# Side-chain replacements in a nanobody against zebrafish Lrrc39

The target is leucine-rich repeat-containing protein 39 (Lrrc39) from Danio rerio.

Target sequence: MTGVTVCCGTVNSIKALWETRIKKTKDDLKKEKEQKDRRAVGRLTGAWEDRIILAKLKEKIVTEEGRVILRIEKEEWKTLPPALVQLSQIQEWQLHRIGLQRIPRFISSFQSLIVLDLSRNSVTEIPKEIGKLTRLRELLLSYNRVSYVPEELGCCENLEKLELAMNRDLDELPTQLSNLKKLSHLDLSMNQFTTIPDCVVNLPSLEWLDMGSNILETLPDNIHRMEKLHTLWLPRNELEYLPDNISRMKSLDTLVLSKNKLRDIPPLMEGMSNLRFVNFRDNPLTYDVTLPDLNEDVEEEENDREMFGREFMNFYIQEARKRGSQNFTSVLNVMLEGVSETA

Starting nanobody, numbered sequentially along the chain: EVQVVESGGGLVQPGGSLRLSCAASGFTFSSGSYAMAWYRQAPGNQHERVAIITSRGNTNYKDSVKGRFTISRDNAKNTGYLQMNSLKSEDTAVYYCAAKYWSEYGWRPSYDYWGQGTQVTVSS

Modelled complex:
């Protein structure tokens, strides 16, 4: 059943209205300059500049597939002017590489926002007013300078995608993030997380998590609570071991653990029937293991090749069992031989 | 040019205390985004991370040292510290500090600046 869309017609009407106002403003500007010579200039200058800034912003509005989008690229906007509130029916902000330093508190006026894409800016804060955006589905803030996430983000009940990659000082999340019942995609890569936060483990719908290039040393023992997680990216951390409960992650299809400090692979991972792609490259695993024939023809999976896929993992586990048993037997034999010699 | 240098190691009795220092030179803690960590290596073992303090001051510790060790940093003195209390013979190792820097040009080089190590020996 299609919903009612009210945004499309208003963009064209707004453009026509502002074109008329621009013509009027040219004539009024001449007269207003003459009046300003007689009066305090600061007050009148502010109102005049707001009209011009708003006209410029209206040129940045596009309509695509029935959505009203504010799109700004390759133009410096360190701040957004309050006059933008007059365009509160905008459904998407696509503001890339504009040097934006703050998400304005008036963001709460944009109740129709579905997508807020501010990737590759200089944003330092997410304001608490973000929590008023109950229709928001995507919040994209990768490559910014956010160091704190407000608890009010947990009020964005329709949020499905959150990206906070490369916010170099970010190292924690509020417990209220677990209130995001629809969040399925979370990118926290390239930050300073030392653990996977409990609120992330408690996200009921999370399907995709990237925490690569953090400083994780361990994973939580309760990681198996992430029942819908099918993709887990953890490359370039400092993980020394995996909890045995990782084998209980029934939906896990893709697990990337390259460039960690792992010594071993939990044997119960052999039973993870959905795990199709797993990568243990560049870990100091205890045993040197080489697959007997990586050249073997696997025609059904031509473009799905991995350096260290499921076959490597299973072979490693089997070899580790064999070598562990042999070492134990050898130690026992030496002990028994020593006793015999004294007899 | 860029260096971190450990100091404060030595011989101590079980139950005693030591304070390790990690002095940075060639860069300043306030000039970028970095974490500071202490690692240790006992003979025959691999390096293990003992403690880390993030750029925001949040800390994480290996379970075996929780409650006994405290990591801290003083950005004004360009120095990190590891206060080690209630020392045990198992804590005997060479201790290394590392400054972990996140480059502003993106993801790829997080740079680790390592010290040369300072010996801590706990014995009666």
């Amino acid at each position: 059943m299609t919903g009612v869309t009210v945004c499309c017609g208003t963009v064209n009407s707004i453009k026509a209205l502002w074109e008329t106002r621009i013509k009027k403003t040219k004539d009024d500007l001449k007269k207003e300059k003459e009046q300003k010579d007689r009066r305090a200039v600061g007050r009148l200058t502010g109102a005049w500049e707001d009209r011009i800034i708003l006209a410029k912003l209206k040129e940045k509005i596009v309509t695509e597939e029935g959505r009203v989008i504010l799109r700004i690229e390759k133009e410096e906007w360190k701040t957004l002017p309050p006059a933008l509130v007059q365009l509160s029916q905008i459904q998407e902000w696509q503001l890339h590489r504009i040097g934006l330093q703050r998400i304005p508190r008036f963001i709460s006026s944009f109740q129709s926002l579905i997508v807020l894409d501010l990737s590759r800016n200089s944003v330092t804060e997410i304001p608490k007013e973000i929590g008023k955006l109950t229709r928001l589905r995507e919040l994209l803030l990768s490559y910014n300078r956010v160091s704190y996430v407000p608890e009010e983000l947990g009020c964005c009940e329709n949020l499905e995608k959150l990206e906070l990659a490369m916010n170099r000082d970010l190292d924690e999340l509020p417990t209220q993030l677990s209130n995001l019942k629809k969040l399925s995609h979370l990118d926290l890569s390239m930050n300073q997380f030392t653990t996977i936060p409990d609120c992330v483990v408690n996200l009921p719908s999370l399907e995709w998590l990237d925490m690569g290039s953090n400083i994780l040393e361990t994973l939580p023992d309760n990681i198996h609570r992430m029942e819908k997680l099918h993709t887990l990216w953890l490359p370039r951390n400092e993980l020394e071991y995996l909890p045995d409960n990782i084998s209980r992650m029934k939906s896990l299809d893709t697990l990337v653990l390259s460039k960690n400090k792992l010594r071993d692979i939990p044997p119960l991972m052999e039973g993870m029937s959905n795990l199709r792609f797993v990568n243990f490259r560049d870990n100091p695993l205890t045993y040197d293991v080489t697959l007997p024939d990586l050249n073997e023809d696997v025609e059904e999976e031509e473009n799905d090749r991995e350096m260290f896929g499921r076959e490597f993992m299973n072979f490693y586990i089997q070899e580790a069992r064999k070598r562990g048993s042999q070492n134990f037997t050898s130690v026992l034999n030496v002990m028994l031989e020593g006793v015999s010699e004294t007899a | 040019e860029v260096q971190v240098v450990e100091s404060g190691g030595g011989l101590v009795q079980p139950g005693g205390s030591l304070r390790l220092s990690c002095a940075a030179s060639g860069f300043t803690f306030s000039s970028g985004s970095y974490a500071m960590a202490w690692y240790r290596q006992a003979p025959g073992n691999q390096h293990e991370r003992v403690a880390i303090i993030t750029s925001r001051g949040n800390t994480n510790y290996k379970d075996s040292v929780k409650g006994r060790f405290t990591i801290s940093r003083d950005n004004a003195k360009n120095t990190g510290y590891l206060q080690m209390n209630s020392l045990k013979s198992e804590d005997t190792a060479v201790y290394y500090c590392a400054a972990k820097y996140w480059s502003e040009y993106g993801w790829r080089p997080s740079y680790d600046y390592w010290g040369q190590g300072t010996q801590v020996t706990v014995s009666s």

All structures and binding effects described here are inferred by computation, and none has been measured.

1. Lys62Arg leaves predicted affinity about where it was. At this framework position, lysine forms salt bridges with the target's Glu217 and Glu240, and arginine does the same. The acidic patch seems content with either long, positively charged side chain. The starting design remains the incumbent.

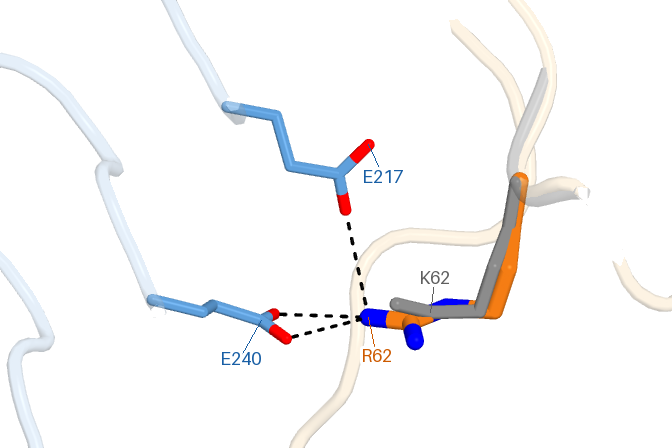
Lys62Arg beside target Glu217 and Glu240, with the old side chain in gray, the new one in orange and target residues in blue. Dashes in these pictures mark polar contacts in a single prediction; the text follows the consensus of the predictions, so the two can differ.

2. Ser33Thr+Trp102Asn has a positive predicted effect and becomes the incumbent. In CDR1, Thr33 keeps serine's hydrogen bond to target Asp169 and its contact with Arg168, and also reaches Gln192. In CDR3, Trp102 lies against target Arg168, Asn191, Gln192 and Ile215. The smaller asparagine gives up much of that surface but hydrogen-bonds to the target backbone at Arg168, Met190 and Asn191. Elsewhere, binder Ile52 meets target Thr194, and binder Trp107 settles against target Asn237 and Glu238. The gain could come from either replacement or from these accompanying adjustments.

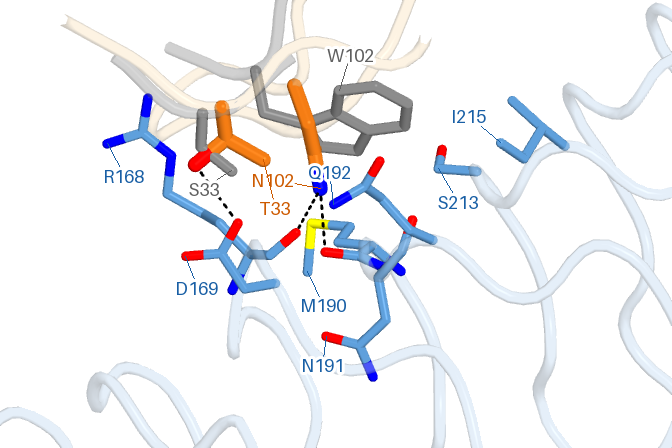
Ser33Thr+Trp102Asn with target Arg168, Asp169, Met190, Asn191, Gln192 and Ile215.

3. With Asn60Arg+Lys100Tyr+Asn102Tyr+Glu104Met, predicted affinity is much lower, and the incumbent stays. Tyr100 rests against target Ile215 and Glu238 but cannot reproduce lysine's salt bridge to Glu238. Tyr102 contacts target Met166, Arg168 and Met190, yet of asparagine's hydrogen bonds to the backbone it retains only that to Met190. Arg60 extends its position's contact from target Thr194 to Thr195, while residue 104 stays at the fringe. Binder Thr33 also loses its hold on target Arg168, Asp169 and Gln192. Trading polar anchors for bulk plausibly outweighs the new contacts made by binder Tyr105 and Trp107, though no single replacement can be blamed.

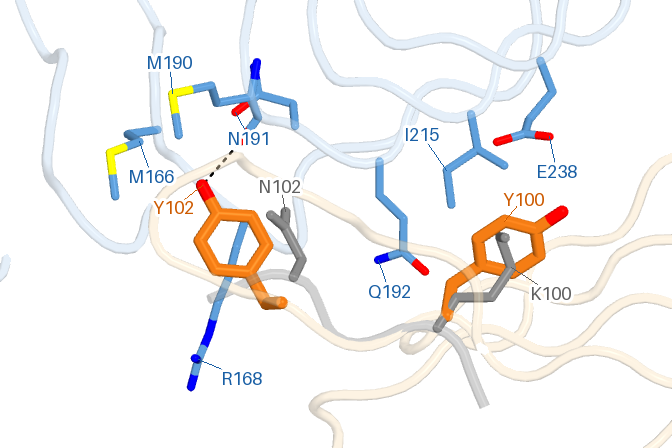
Lys100Tyr+Asn102Tyr with target Met166, Arg168, Met190, Ile215 and Glu238.

4. The predicted effect of Thr33Gln+Tyr34His is neutral, so neither is carried forward. Gln33 still engages target Arg168 and Asp169 and adds a hydrogen bond to the backbone of target Gly3. His34 leans on target Thr5, whereas tyrosine only grazes Gln192, and binder Val2 and Phe27 also meet the target's N-terminal stretch. These additions may be offset by losses elsewhere, including the bond from binder Asn102 to target Asn191.

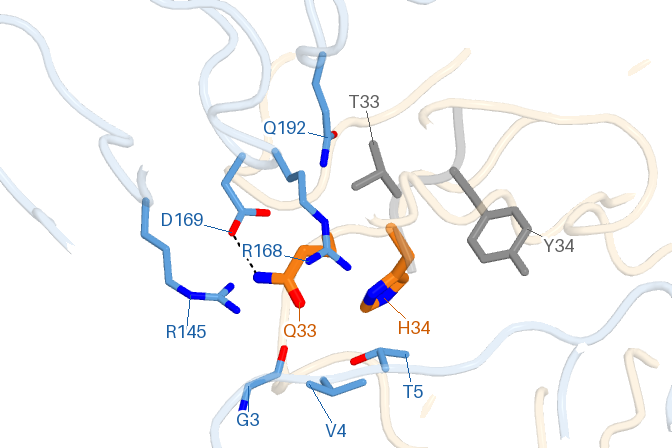
Thr33Gln+Tyr34His with target Gly3, Thr5, Arg168, Asp169 and Gln192.

5. Thr33Ser+Asn102Trp+Ser110Glu+Tyr111Val gives slightly higher predicted affinity and takes over as the incumbent. Positions 33 and 102 return to their starting residues, with the indole again spread across target Arg168, Asn191, Gln192 and Ile215. Further along CDR3, Glu110 forms a salt bridge with target Arg236, where serine has no lasting partner. Residue 111 makes no stable target contact in either form. This design differs from the start only by Ser110Glu+Tyr111Val, so that pair accounts for its advantage over the start. The new charge pairing is the likelier cause, although an indirect contribution from Val111 remains possible.

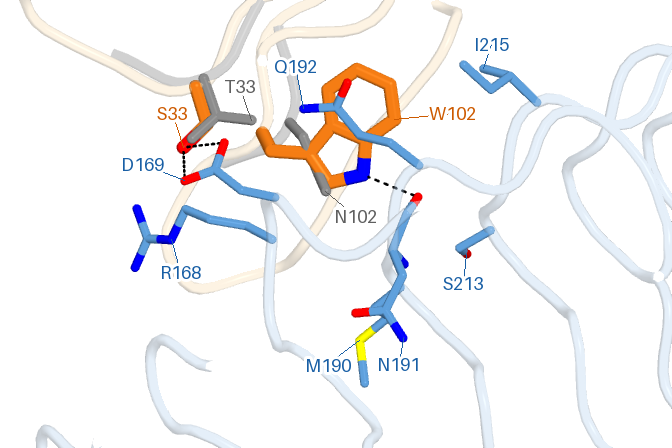
Thr33Ser+Asn102Trp with target Arg168, Asp169, Asn191, Gln192 and Ile215.

6. For Ser55Tyr+Arg56Ser+Trp107Thr the predicted effect is strongly negative, and the set is dropped. In CDR2, Arg56 lies along target Ser147, Asp169 and Asp171 and forms salt bridges with Asp171 and Glu172. Serine there manages only a hydrogen bond to Asp171. Tyr55 keeps its backbone bond to target Gln192 but loses the side-chain bonds to Asp169 and Gln192. In CDR3, Thr107 merely brushes target Met166, whereas tryptophan covers Asn214, Ile215 and Glu238. Removing large contacting side chains from separate loops is a reasonable explanation, but the individual costs are unresolved.

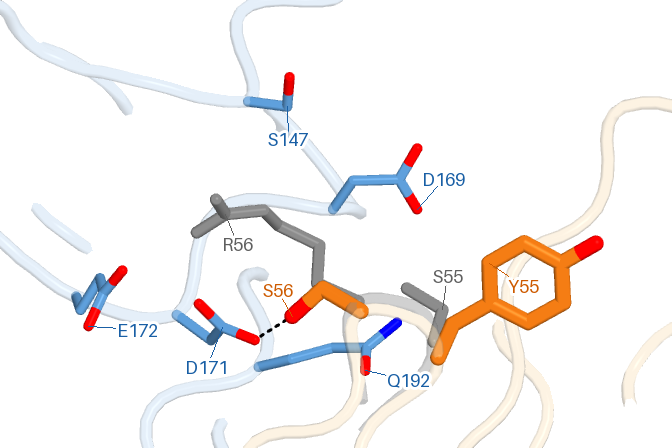
Ser55Tyr+Arg56Ser with target Ser147, Asp169, Asp171, Glu172 and Gln192.

7. Arg56Lys+Lys62Arg+Val111Phe makes no appreciable difference to predicted affinity, and the incumbent holds. Lys56 preserves the salt bridges to target Asp171 and Glu172, and Arg62 those to Glu217 and Glu240, as one would expect when charge is conserved. Phe111 finds no consistent partner on the target. New interactions elsewhere, including a salt bridge from binder Arg49 to target Glu217, bring no evident benefit.

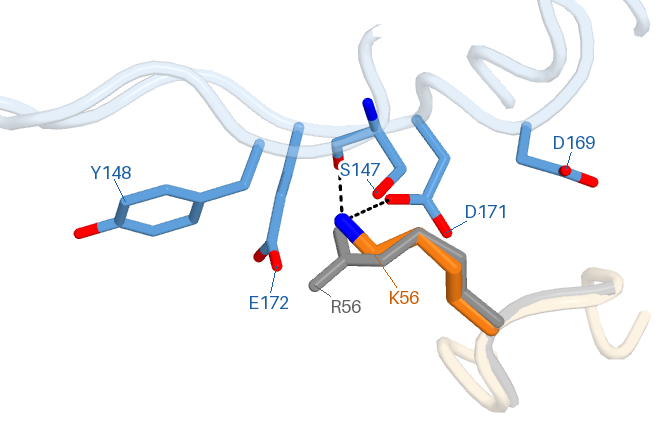
Arg56Lys with target Ser147, Tyr148, Asp169, Asp171 and Glu172.

8. Ser33Arg+Ser55His+Glu104Tyr comes out with far lower predicted affinity and is set aside. Arg33 gains a salt bridge to target Asp169, but in doing so brings its positive charge close to target Arg168. His55 touches Asp169 without serine's side-chain hydrogen bonds, and Tyr104 remains as peripheral as the glutamate. Repulsion at position 33 is a plausible cause, since uncharged serine, threonine and glutamine are all accommodated there, but this round does not isolate it.

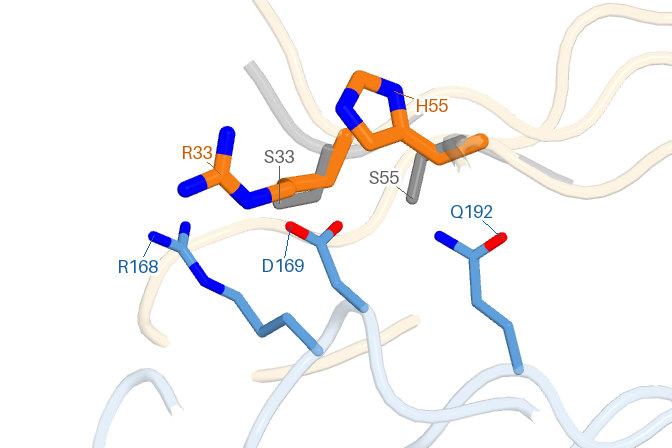
Ser33Arg+Ser55His with target Arg168, Asp169 and Gln192.

9. Arg56Lys+Lys62Arg+Val111Leu has a slightly positive predicted effect, making it the new incumbent. Lys56 keeps the hydrogen bond to the backbone of target Ser147 and the salt bridges to Asp171 and Glu172, though it no longer rests on Asp169. Arg62 pairs with target Glu217 and Glu240, and binder Arg49 again gains a salt bridge to Glu217. The only sequence difference from round 7 is leucine in place of phenylalanine at 111. Neither engages the target steadily, so the contacts do not explain this small edge.

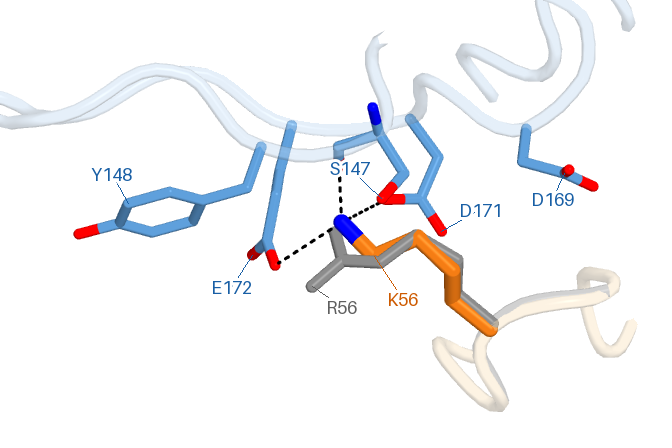
Arg56Lys among target Ser147, Tyr148, Asp169, Asp171 and Glu172.

10. Ser55Arg is neutral for predicted affinity, and serine stays. Arginine keeps the backbone hydrogen bond to target Gln192 and lies against Asp169, but it forfeits serine's side-chain bonds and approaches the like-charged target Arg145. New contacts from binder Lys56 to target Tyr148 and from binder Trp107 to target Asn237 may compensate. Losing the Ser55 hydroxyl is therefore unlikely, by itself, to explain the large drops in rounds 6 and 8.

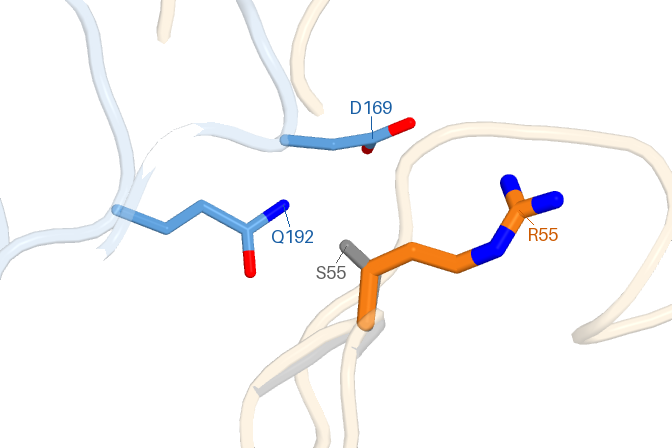
Ser55Arg with target Asp169 and Gln192.

11. After Tyr105Thr, predicted affinity is essentially unchanged, and the incumbent is retained. Either side chain at this CDR3 position only skims target Met166 and Met190, which suggests that the aromatic ring contributes little. The binder's framework Gln46 loses its contact with target Arg263 at no apparent cost.

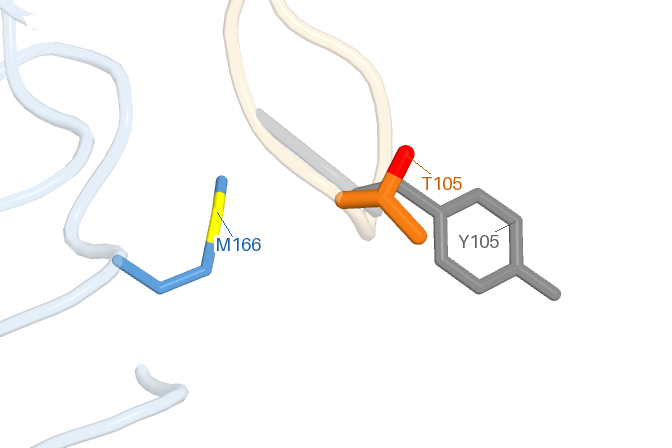
Tyr105Thr with target Met166.

12. Lys56His has little predicted effect and is not adopted. Histidine lacks lysine's salt bridges to target Asp171 and Glu172, but it nestles against Ser147, Tyr148, Asp169 and Asp171 and hydrogen-bonds to the Asp169 backbone. A positive charge thus appears dispensable here if the side chain covers enough of the patch, which the serine of round 6 does not.

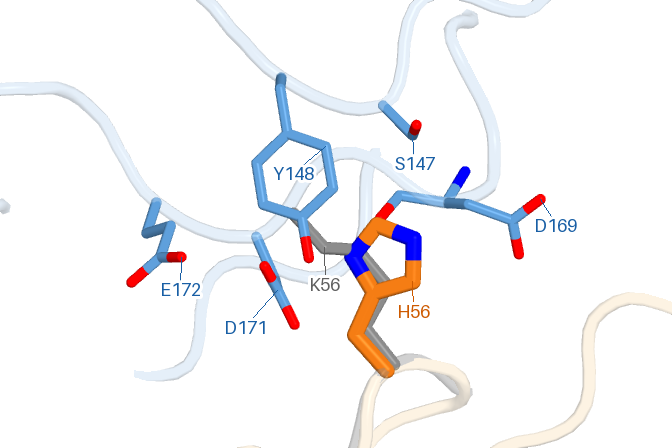
Lys56His with target Ser147, Tyr148, Asp169, Asp171 and Glu172.

13. Lys56Arg+Arg62Lys+Tyr105Thr comes out level with the incumbent in predicted affinity and does not displace it. Arg56 hydrogen-bonds to target Ser147 and pairs with Asp171, though not with Glu172. Lys62 maintains the salt bridges to target Glu217 and Glu240, and Thr105 stays marginal. Binder Arg49 loses its salt bridge to Glu217. Since undoing the basic swaps of round 9 costs nothing evident, lysine and arginine look largely interchangeable at these positions.

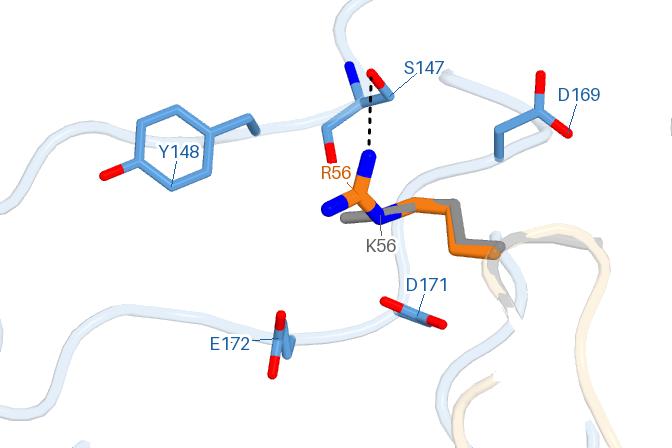
Lys56Arg with target Ser147, Tyr148, Asp169, Asp171 and Glu172.

14. With Ala99Thr+Tyr105Thr, the predicted effect is negligible, and neither replacement is kept. Residue 99, at the base of CDR3, has no persistent target contact as alanine or threonine. Thr105, like tyrosine, only brushes target Met166 and Met190, so the interface is much as before.

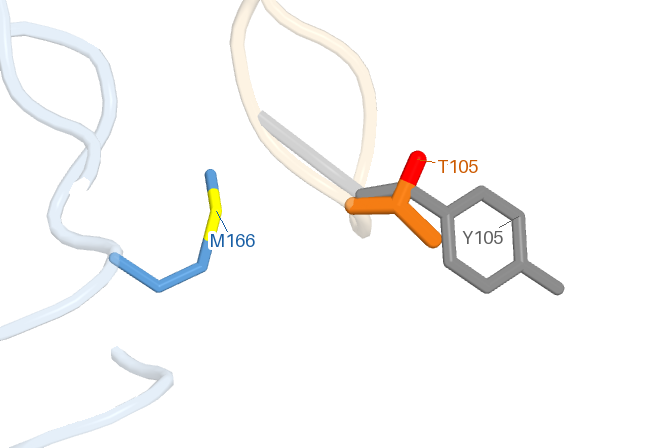
Tyr105Thr near target Met166.

The best design overall is the incumbent from round 9, which carries Arg56Lys+Lys62Arg+Ser110Glu+Tyr111Leu relative to the start. Its predicted affinity is much higher than that of the starting nanobody, and its interface is modelled with confidence.

Final sequence: EVQVVESGGGLVQPGGSLRLSCAASGFTFSSGSYAMAWYRQAPGNQHERVAIITSKGNTNYRDSVKGRFTISRDNAKNTGYLQMNSLKSEDTAVYYCAAKYWSEYGWRPELDYWGQGTQVTVSS

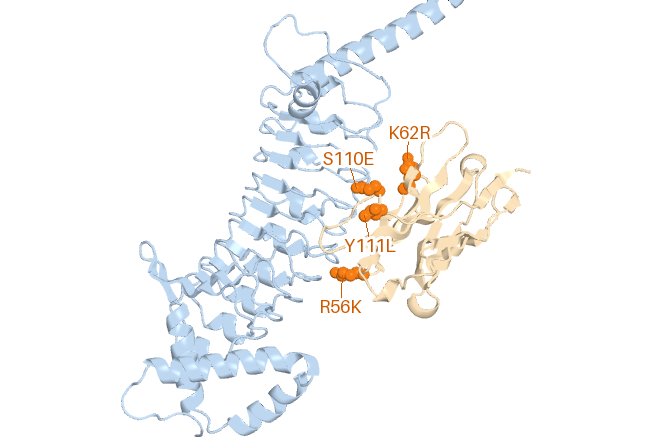
The whole final complex, with the target in pale blue, the binder in pale orange and the side chains that differ from the start as orange spheres.

The predictions favor a binder that matches the charges of this largely acidic set of target loops. Lysine or arginine at binder position 62 serves target Glu217 and Glu240, while binder Tyr39, Arg49 and Lys100 gather around target Glu238. Position 56 suits a sizeable polar side chain (lysine, arginine or histidine) against target Ser147 and Asp171, with binder Thr54 and Asn58 also hydrogen-bonding to Asp171. Opposite the basic target Arg236, the favored arrangement is glutamate at 110, accompanied by leucine at 111 for reasons the contacts leave open.

They also favor an uncharged hydrogen-bonding residue at binder position 33, beside target Arg168 and Asp169. Position 102 can use either tryptophan's broad surface or asparagine's bonds to the target backbone, and Trp107 supplies cover around target Ile215. Positions 99 and 105 tolerate threonine, and position 55 takes serine or arginine. The changes to be wary of, each seen only in combination with others, are arginine at 33, an aromatic ring at 55, small side chains at 56 or 107, and tyrosine at 100 or 102.